# Reshaping a minibinder against Rhizophagus glutaredoxin-1

Our target was glutaredoxin-1 from Rhizophagus: MSQIKDRVEKLIQTNPVMMFSKSFCPYCKKAKATLKELNVEPGICELDEDSEGRAIQDYLKEKTSQNTVPNIFIKGQHVGGCDDLLAAKDNGSLSKMIAAL

Our starting design was an 80-residue minibinder: SEEEGLSPGERRRKRREHRRRALPLIERIKRAVRRNPGKPLEKIESEIIDEVEPEDGEAFAELWEEMEREFERERRRRNQ

Folding the sequences together gives this model.
């Protein structure tokens, strides 16, 4: 747990936009396309391709109460999943979150 | 990709096998949508996505897109 916590927290801290994902997940693909449209390249951890992927997902559930992918952080703050990203885009708050990137 | 080095016929057989394994998961999603009107599709998908074996991921994604087209056709019929 503590080694997984350190790894996850470092990923969140060192990537202004960080996305925990599964490579084949339709909503992960939609979130990636949304960020690409805004010229944002997230840090991406593909849980299905990572030997620690399940442990990372479990830690994220403890940290955020979200067990689902995509699981998105911007400037260290938990945004949520694809629906949350799209809501932030639609209400203008996403543009503010990424403005200094 | 892991399919490099396969003949065209071998690739088609593997693709059919992957789709055969992924199809039941897509059918479970369709049933869940019918049984849970109002539940977000992302939530339904998230409950099943962990059961998709990585090697079946591409097939799952293709079948998902087919399902979305099916749902869209149904919506258009209702609005006519």
């Amino acid at each position: 747990m503590s080694q997984i916590k350190d790894r996850v927290e470092k990923l969140i801290q060192t990537n202004p936009v960080m996305m925990f994902s599964k490579s084949f997940c339709p909503y992960c693909k939609k979130a990636k396309a949304t960020l690409k449209e805004l010229n944002v390249e997230p840090g991406i951890c593909e849980l299905d391709e990572d030997s620690e992927g399940r442990a990372i997902q479990d830690y994220l559930k403890e940290k955020t109460s979200q067990n689902t992918v995509p699981n998105i952080f911007i400037k260290g703050q938990h945004v949520g999943g694809c629906d949350d990203l799209l809501a932030a885009k639609d209400n203008g708050s996403l543009s503010k979150m990424i403005a200094a990137l | 990709s892991e399919e490099e080095g396969l003949s065209p016929g071998e690739r088609r057989r593997k693709r059919r096998e992957h789709r055969r394994r992924a199809l039941p998961l897509i059918e479970r999603i369709k049933r869940a949508v019918r049984r849970n009107p109002g539940k977000p599709l992302e939530k339904i998908e998230s409950e099943i996505i962990d059961e998709v074996e990585p090697e079946d991921g591409e097939a799952f994604a293709e079948l998902w897109e087919e399902m979305e087209r099916e749902f869209e056709r149904e919506r258009r019929r209702r609005n006519q």

Let's begin with the site. The target offered a largely nonpolar patch made of F24, C25, P26 and Y27, which the binder covered with L41, E45, I49, V52, F60 and W64. Along the binder's second helix, E42 also reached the target's C82 and D83, S46 sat against its T68, and D50 paired with its K22 and R54.

Every structure and binding effect here was predicted by computer, and none was measured at the bench. A script made each variant from the best design so far, which I'll call the template. Changed positions always belong to the binder.

## P to K at position 24, E to R at position 47

Neither the proline in the first helix nor the glutamate in the second had a lasting contact with the target. With both made basic, the modelled interface improved, and this variant became the template.

The new residues made no lasting contact either, but the binder's E45 gained a hydrogen bond to target Y27, its I49 shifted from target F24 to Y27, and its P54 met target D48. Removing a helical proline may have steadied the fold, though neither change was tried alone.

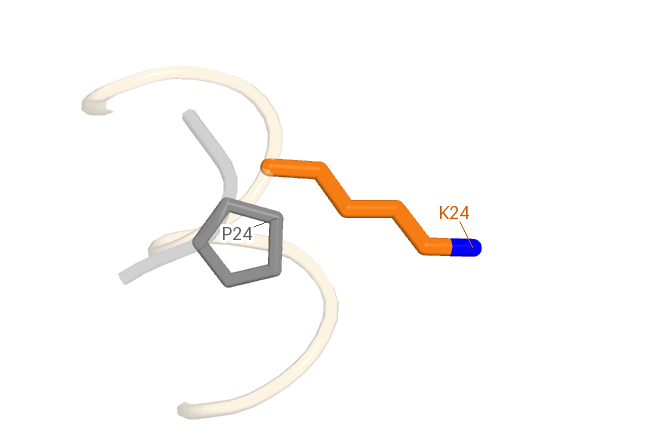
P to K at position 24, old side chain gray and new orange, with no target residue (blue elsewhere) close enough to draw. The close-ups each come from a single predicted structure, whose polar contacts are dashed; the text follows the consensus of the predictions, so the two can differ.

## L to V at position 41, A to L at position 61

L41 only brushed the target's Y27, and A61 its F24 and K29. The pair of changes was computed to be unfavorable and was dropped.

V41 stayed marginal, while L61 leaned on target P26 and K29, and binder E42 lost its packing against target C82. Extra bulk at 61 may have nudged the binder out of position.

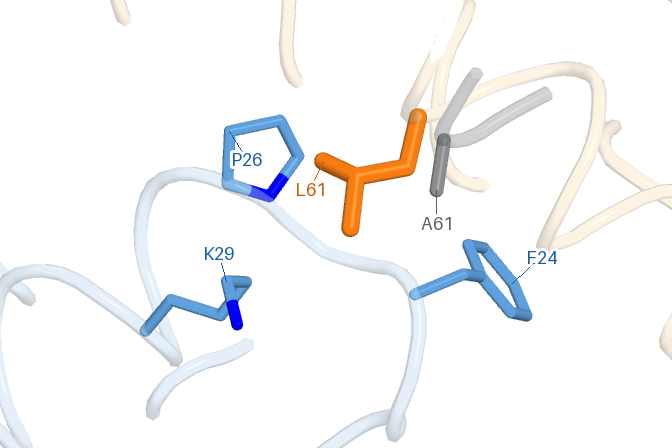
A to L at position 61, with target F24, P26 and K29.

## E to A at position 42

E42 lay against the target's Y27, C82 and D83 and hydrogen-bonded to the backbone of the last two, despite the nearby negative charge of D83. With alanine there, the modelled interface deteriorated sharply, so the template stood.

No reliable binding arrangement emerged. Alanine has neither glutamate's reach nor its carboxylate, so those contacts probably outweighed any charge repulsion.

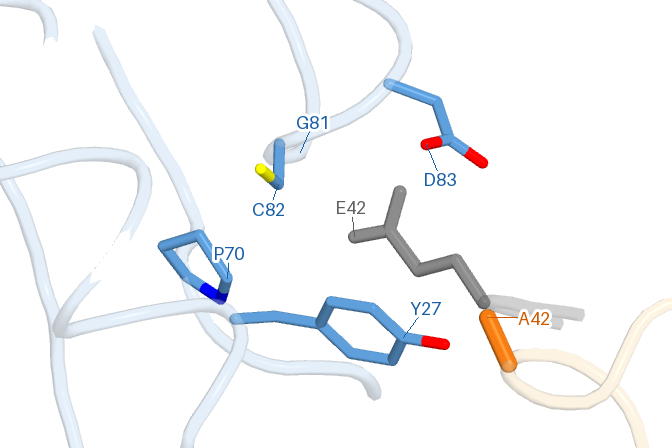
E to A at position 42, with target Y27, C82 and D83.

## L to V at position 41, D to M at position 50

L41 grazed target Y27, while D50 formed a salt bridge with target K22 and hydrogen bonds with Q57 and N67. The computed effect was about neutral, and neither change was kept.

M50 spread across the same three target residues plus T68 and V69, and binder K43 gained a salt bridge to target D83. These gains may have offset the lost polar bonds.

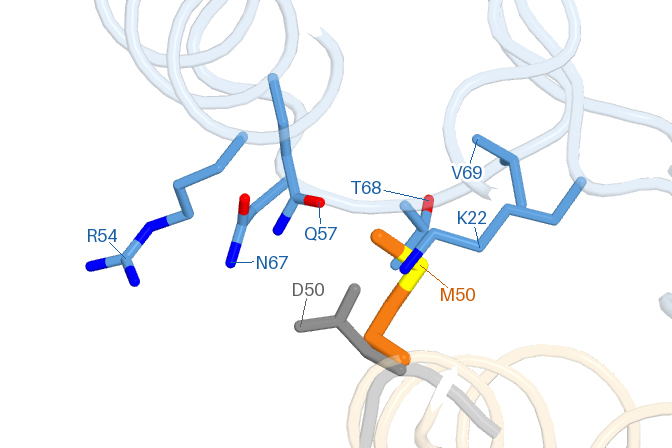
D to M at position 50, with target K22, Q57, N67, T68 and V69.

## K to P at position 24, E to H at position 45

K24 had no stable partner on the target; E45 rested on target Y27 and hydrogen-bonded to it. This variant was computed to be strongly unfavorable and was set aside.

H45 kept the packing without the bond, and binder I49 slid from target C25 and Y27 to F24. The restored proline, the histidine or both could have been responsible.

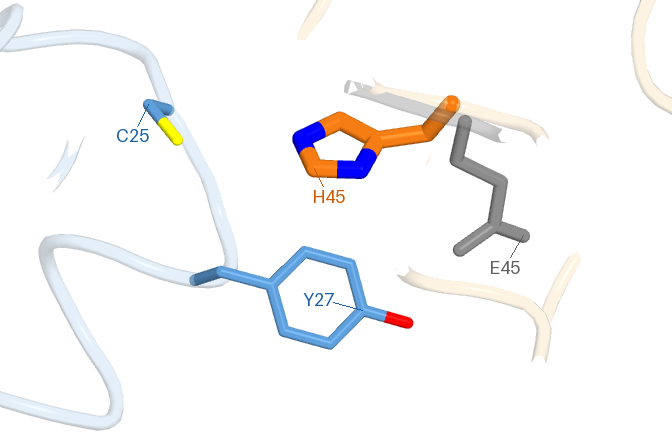
E to H at position 45, with target C25 and Y27.

## G to V at position 57

G57, in the third helix, just reached the target's F24. Once it became valine, the modelled interface deteriorated severely, so glycine stayed.

The binder could not be placed with confidence, which left no contacts to explain the loss.

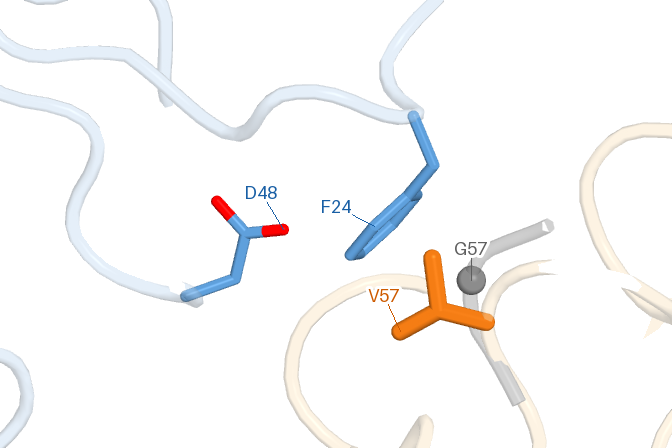
G to V at position 57, with target F24 and D48.

## E to V at position 45, G to V at position 57

Now take that same change beside target F24, and also replace the glutamate bonded to target Y27. The modelled interface held about level, and the template was retained.

V45 rested on the target's Y27, while V57 and I49 met its F24. Notice that valine's effect at 57 depended on position 45. Perhaps a smaller side chain there let the binder shift to accommodate it.

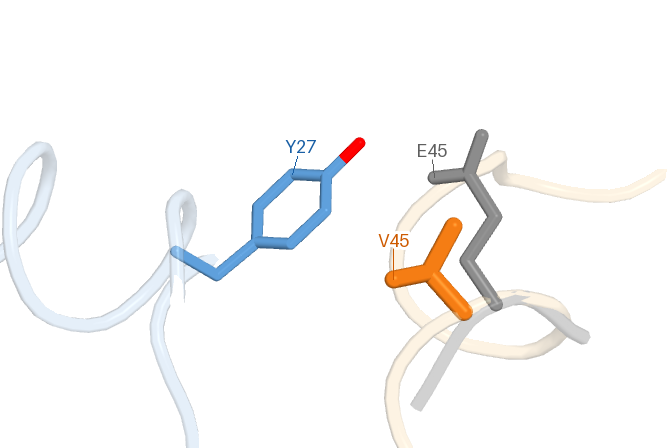
E to V at position 45, with target Y27.

## E to W at position 45, G to W at position 57

The same two positions, facing the target's Y27 and F24, next received tryptophans. These were computed to be highly unfavorable and were discarded.

No dependable complex was predicted. Two large rings may have overfilled a space that accepted two valines.

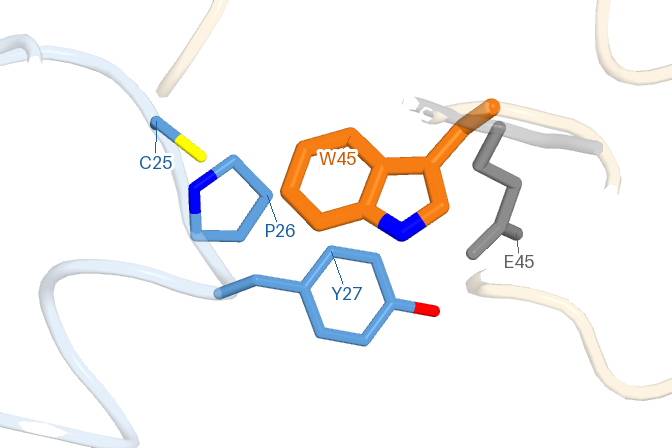
E to W at position 45, overlaid on the template's pose, with target C25, P26 and Y27.

## E to D at position 42, S to T at position 46

E42 held the target's backbone at C82 and D83, and S46 sat against its T68. The modelled interface deteriorated greatly, and both changes were dropped.

The binder's placement became uncertain. Aspartate keeps the charge but is one carbon shorter, so it may have fallen short of that backbone. Threonine's added methyl could also have interfered.

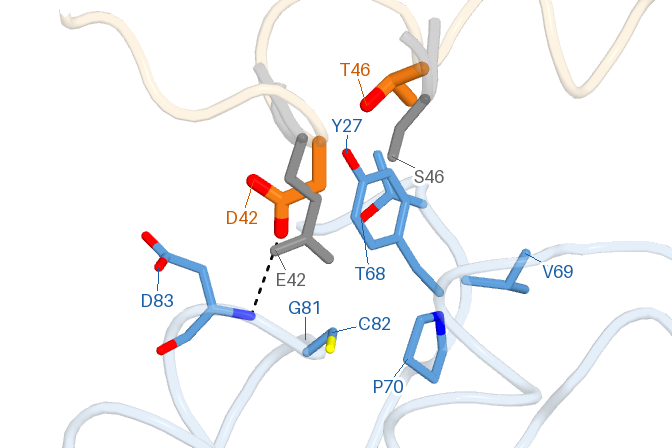
E to D at position 42 and S to T at position 46, with target Y27, T68, C82 and D83.

## S to A at position 46, A to L at position 59

S46 touched target T68, whereas A59 had no regular target contact. Together the changes were computed to be very unfavorable, leaving the template as it was.

A46 still touched target T68, and L59 remained outside the interface. The contacts did not explain this result.

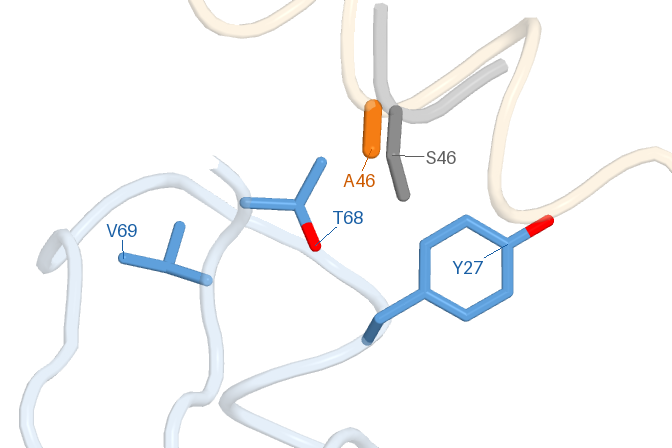
S to A at position 46, with target Y27, T68 and V69.

## V to F at position 52, F to V at position 60

V52, in a binder loop, rested on the target's F24, and F60 skimmed its F24 and P26. Swapping them made the modelled interface deteriorate steeply, and the swap was rejected.

There was no trustworthy arrangement to inspect. A ring at 52 might have crowded target F24, or the binder's fold might have needed the ring at 60.

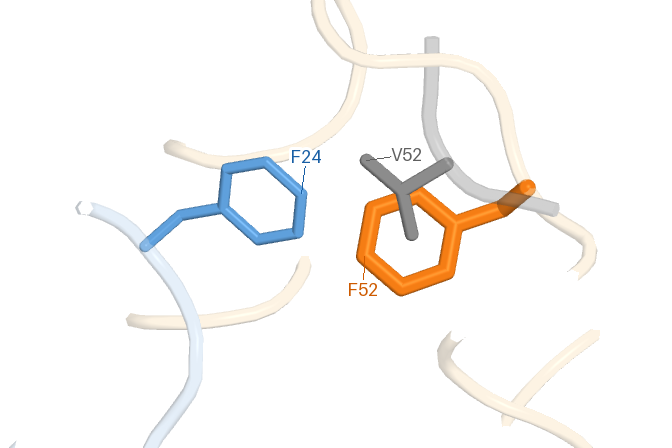
V to F at position 52, with target F24.

## F to M at position 60, A to L at position 61

Both residues made glancing contacts, F60 with target F24 and P26, and A61 with target F24 and K29. The variant was computed to be strongly unfavorable and went no further.

M60 lost consistent contact, while L61 pressed on target P26. Leucine at 61 had now appeared in two setbacks, suggesting limited room, though it never came alone.

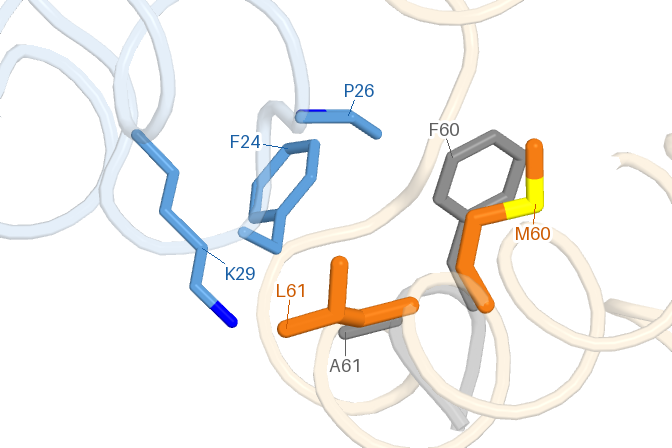
F to M at position 60 and A to L at position 61, with target F24, P26 and K29.

## D to E at position 50

Here the aspartate bonded to the target's K22, Q57 and N67 grew by one carbon. The modelled interface deteriorated drastically, so D50 remained.

No convincing complex was found. Since methionine had been tolerated, length alone seemed an unlikely cause. More plausibly, a charge in this spot needed precisely placed partners.

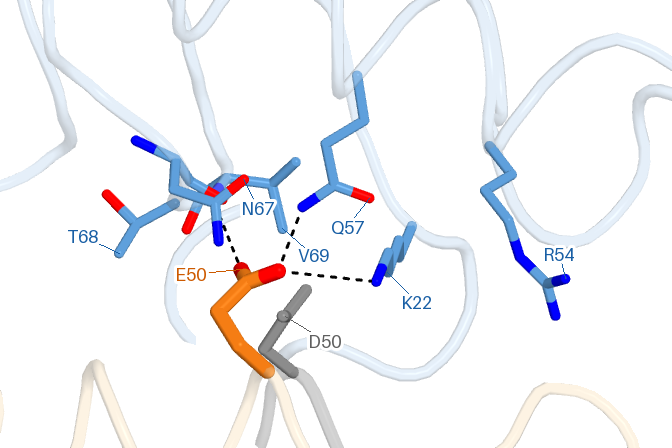
D to E at position 50, with target K22, R54, Q57 and N67.

## E to H at position 45, W to F at position 64

E45 hydrogen-bonded to the target's Y27, and W64 covered its P26 and Y27. This combination was computed to be favorable and became the template.

H45 both packed against target Y27 and hydrogen-bonded to it, while F64 covered only target P26. Recall that histidine had lacked this bond alongside binder P24 and W64. The smaller ring at 64 may have given it room, or keeping K24 may have mattered.

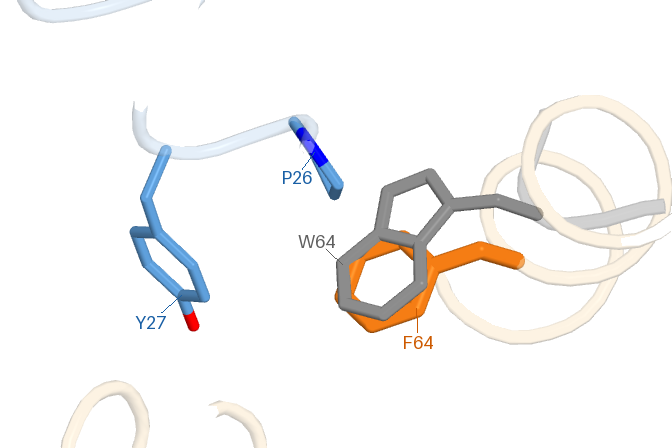
W to F at position 64, with target P26 and Y27.

## S to L at position 46, G to K at position 57

S46 lay against target T68, and G57 at the edge of target F24. With both enlarged, the modelled interface deteriorated badly, and neither change survived.

The binder had no well-defined position. Crowding was a plausible cause, at either site.

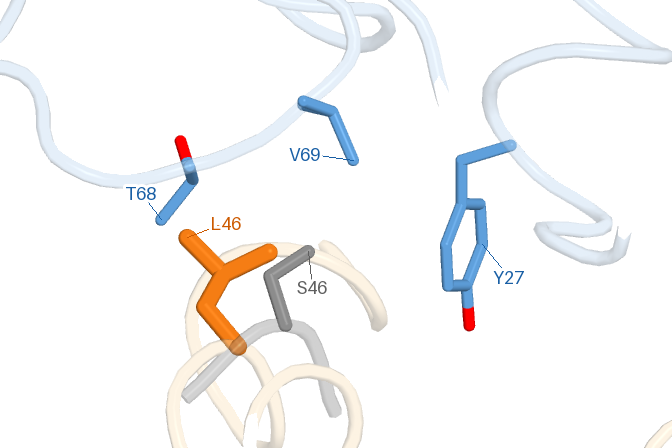
S to L at position 46, with target Y27, T68 and V69.

## A to I at position 61

A61, lightly touching the target's F24 and K29, now changed alone. Isoleucine was computed to be highly unfavorable, so alanine stayed.

I61 settled on target F24, and other packing appeared elsewhere. But binder H45 lost its hydrogen bond to target Y27, and binder I49 left target P26 and Y27. As suspected with leucine, bulk here seemed to displace more valuable contacts.

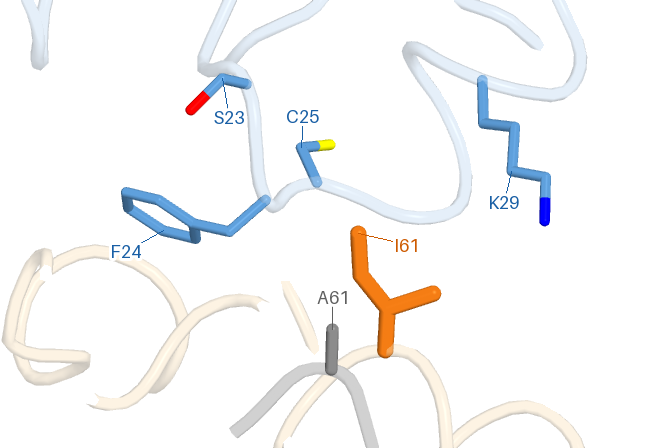
A to I at position 61, with target S23, F24, C25 and K29.

## H to L at position 45, S to Q at position 46

These neighbors faced the target's Y27 and T68, with H45 supplying a hydrogen bond. The modelled interface deteriorated sharply, and the variant was dropped.

L45 covered target P26 and Y27 without that bond, and Q46 still met target T68. Binder E42, however, lost both hydrogen bonds to the target's backbone, which probably accounted for much of the damage.

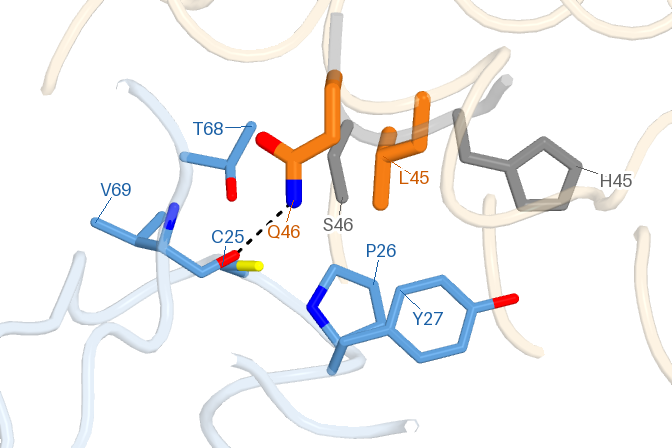
H to L at position 45 and S to Q at position 46, with target P26, Y27 and T68.

## I to A at position 29

I29, in the binder's first helix, had no sustained contact with the target. When it was trimmed to alanine, the modelled interface improved, giving us a new template.

A29 made no such contact either, so the contacts offered no explanation. Alanine suits helices, and it may have altered how the binder's own helices settled together.

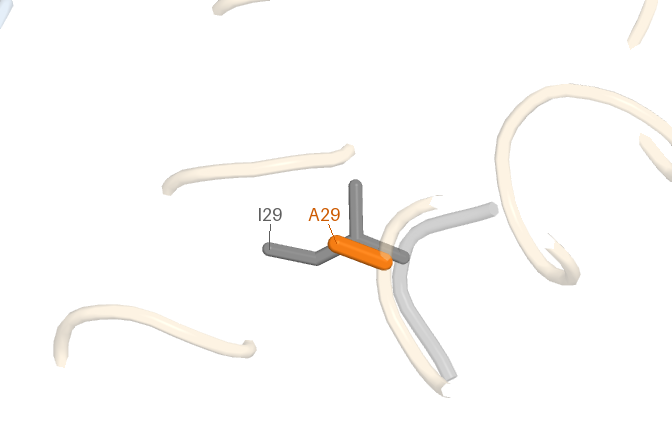
I to A at position 29, with no target residue close enough to draw.

## P to G at position 37, H to E at position 45

P37 sat in a binder loop outside the interface, while H45 was bonded to target Y27. The changes were computed to be very unfavorable and were not kept.

E45 preserved the bond and the packing, but binder I49 lost target P26. Glycine may have loosened the loop, or glutamate may have suited this template less well than histidine.

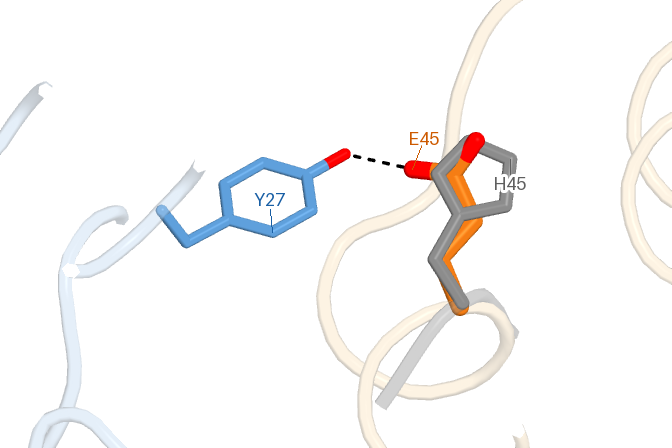
H to E at position 45, with target Y27.

## The design and what this target wants

The best design was the template carrying K24, A29, H45, R47 and F64, and its modelled interface had improved greatly over the start: SEEEGLSPGERRRKRREHRRRALKLIERAKRAVRRNPGKPLEKIHSRIIDEVEPEDGEAFAELFEEMEREFERERRRRNQ

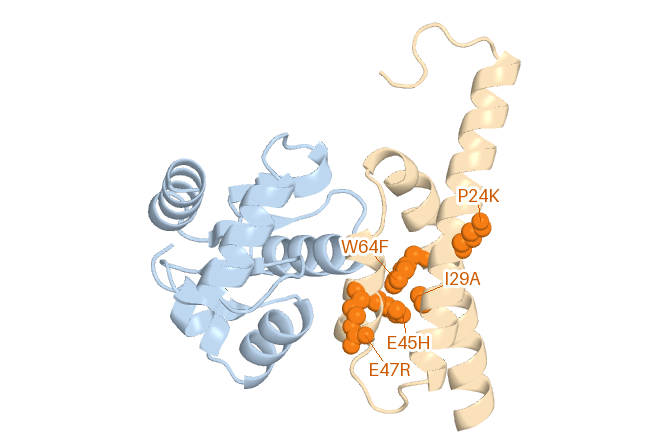
The final complex, target pale blue and binder pale orange, with side chains that differ from the start as orange spheres.

So what did the predictions favor? In this confidently modelled interface, the binder's second helix supplied the polar bonds. Glutamate was favored at 42, where it reached the target's backbone at C82 and D83. At 45, histidine packed and hydrogen-bonded with target Y27, in the company of F64. Serine remained the choice at 46, against target T68, although its replacements were only tried in pairs. Aspartate at 50 engaged target K22, R54, Q57 and N67, with methionine a tolerated alternative.

Around those bonds, the predictions favored a close nonpolar fit: binder I49 on the target's C25, P26 and Y27, binder V52, F60 and A61 around target F24, and binder F64 on target P26.

They argued against shortening the side chain at 42, lengthening the acid at 50 or enlarging A61, and for caution in replacing G57. They also rewarded some changes outside the interface, so the helices supporting these contacts deserve your attention too.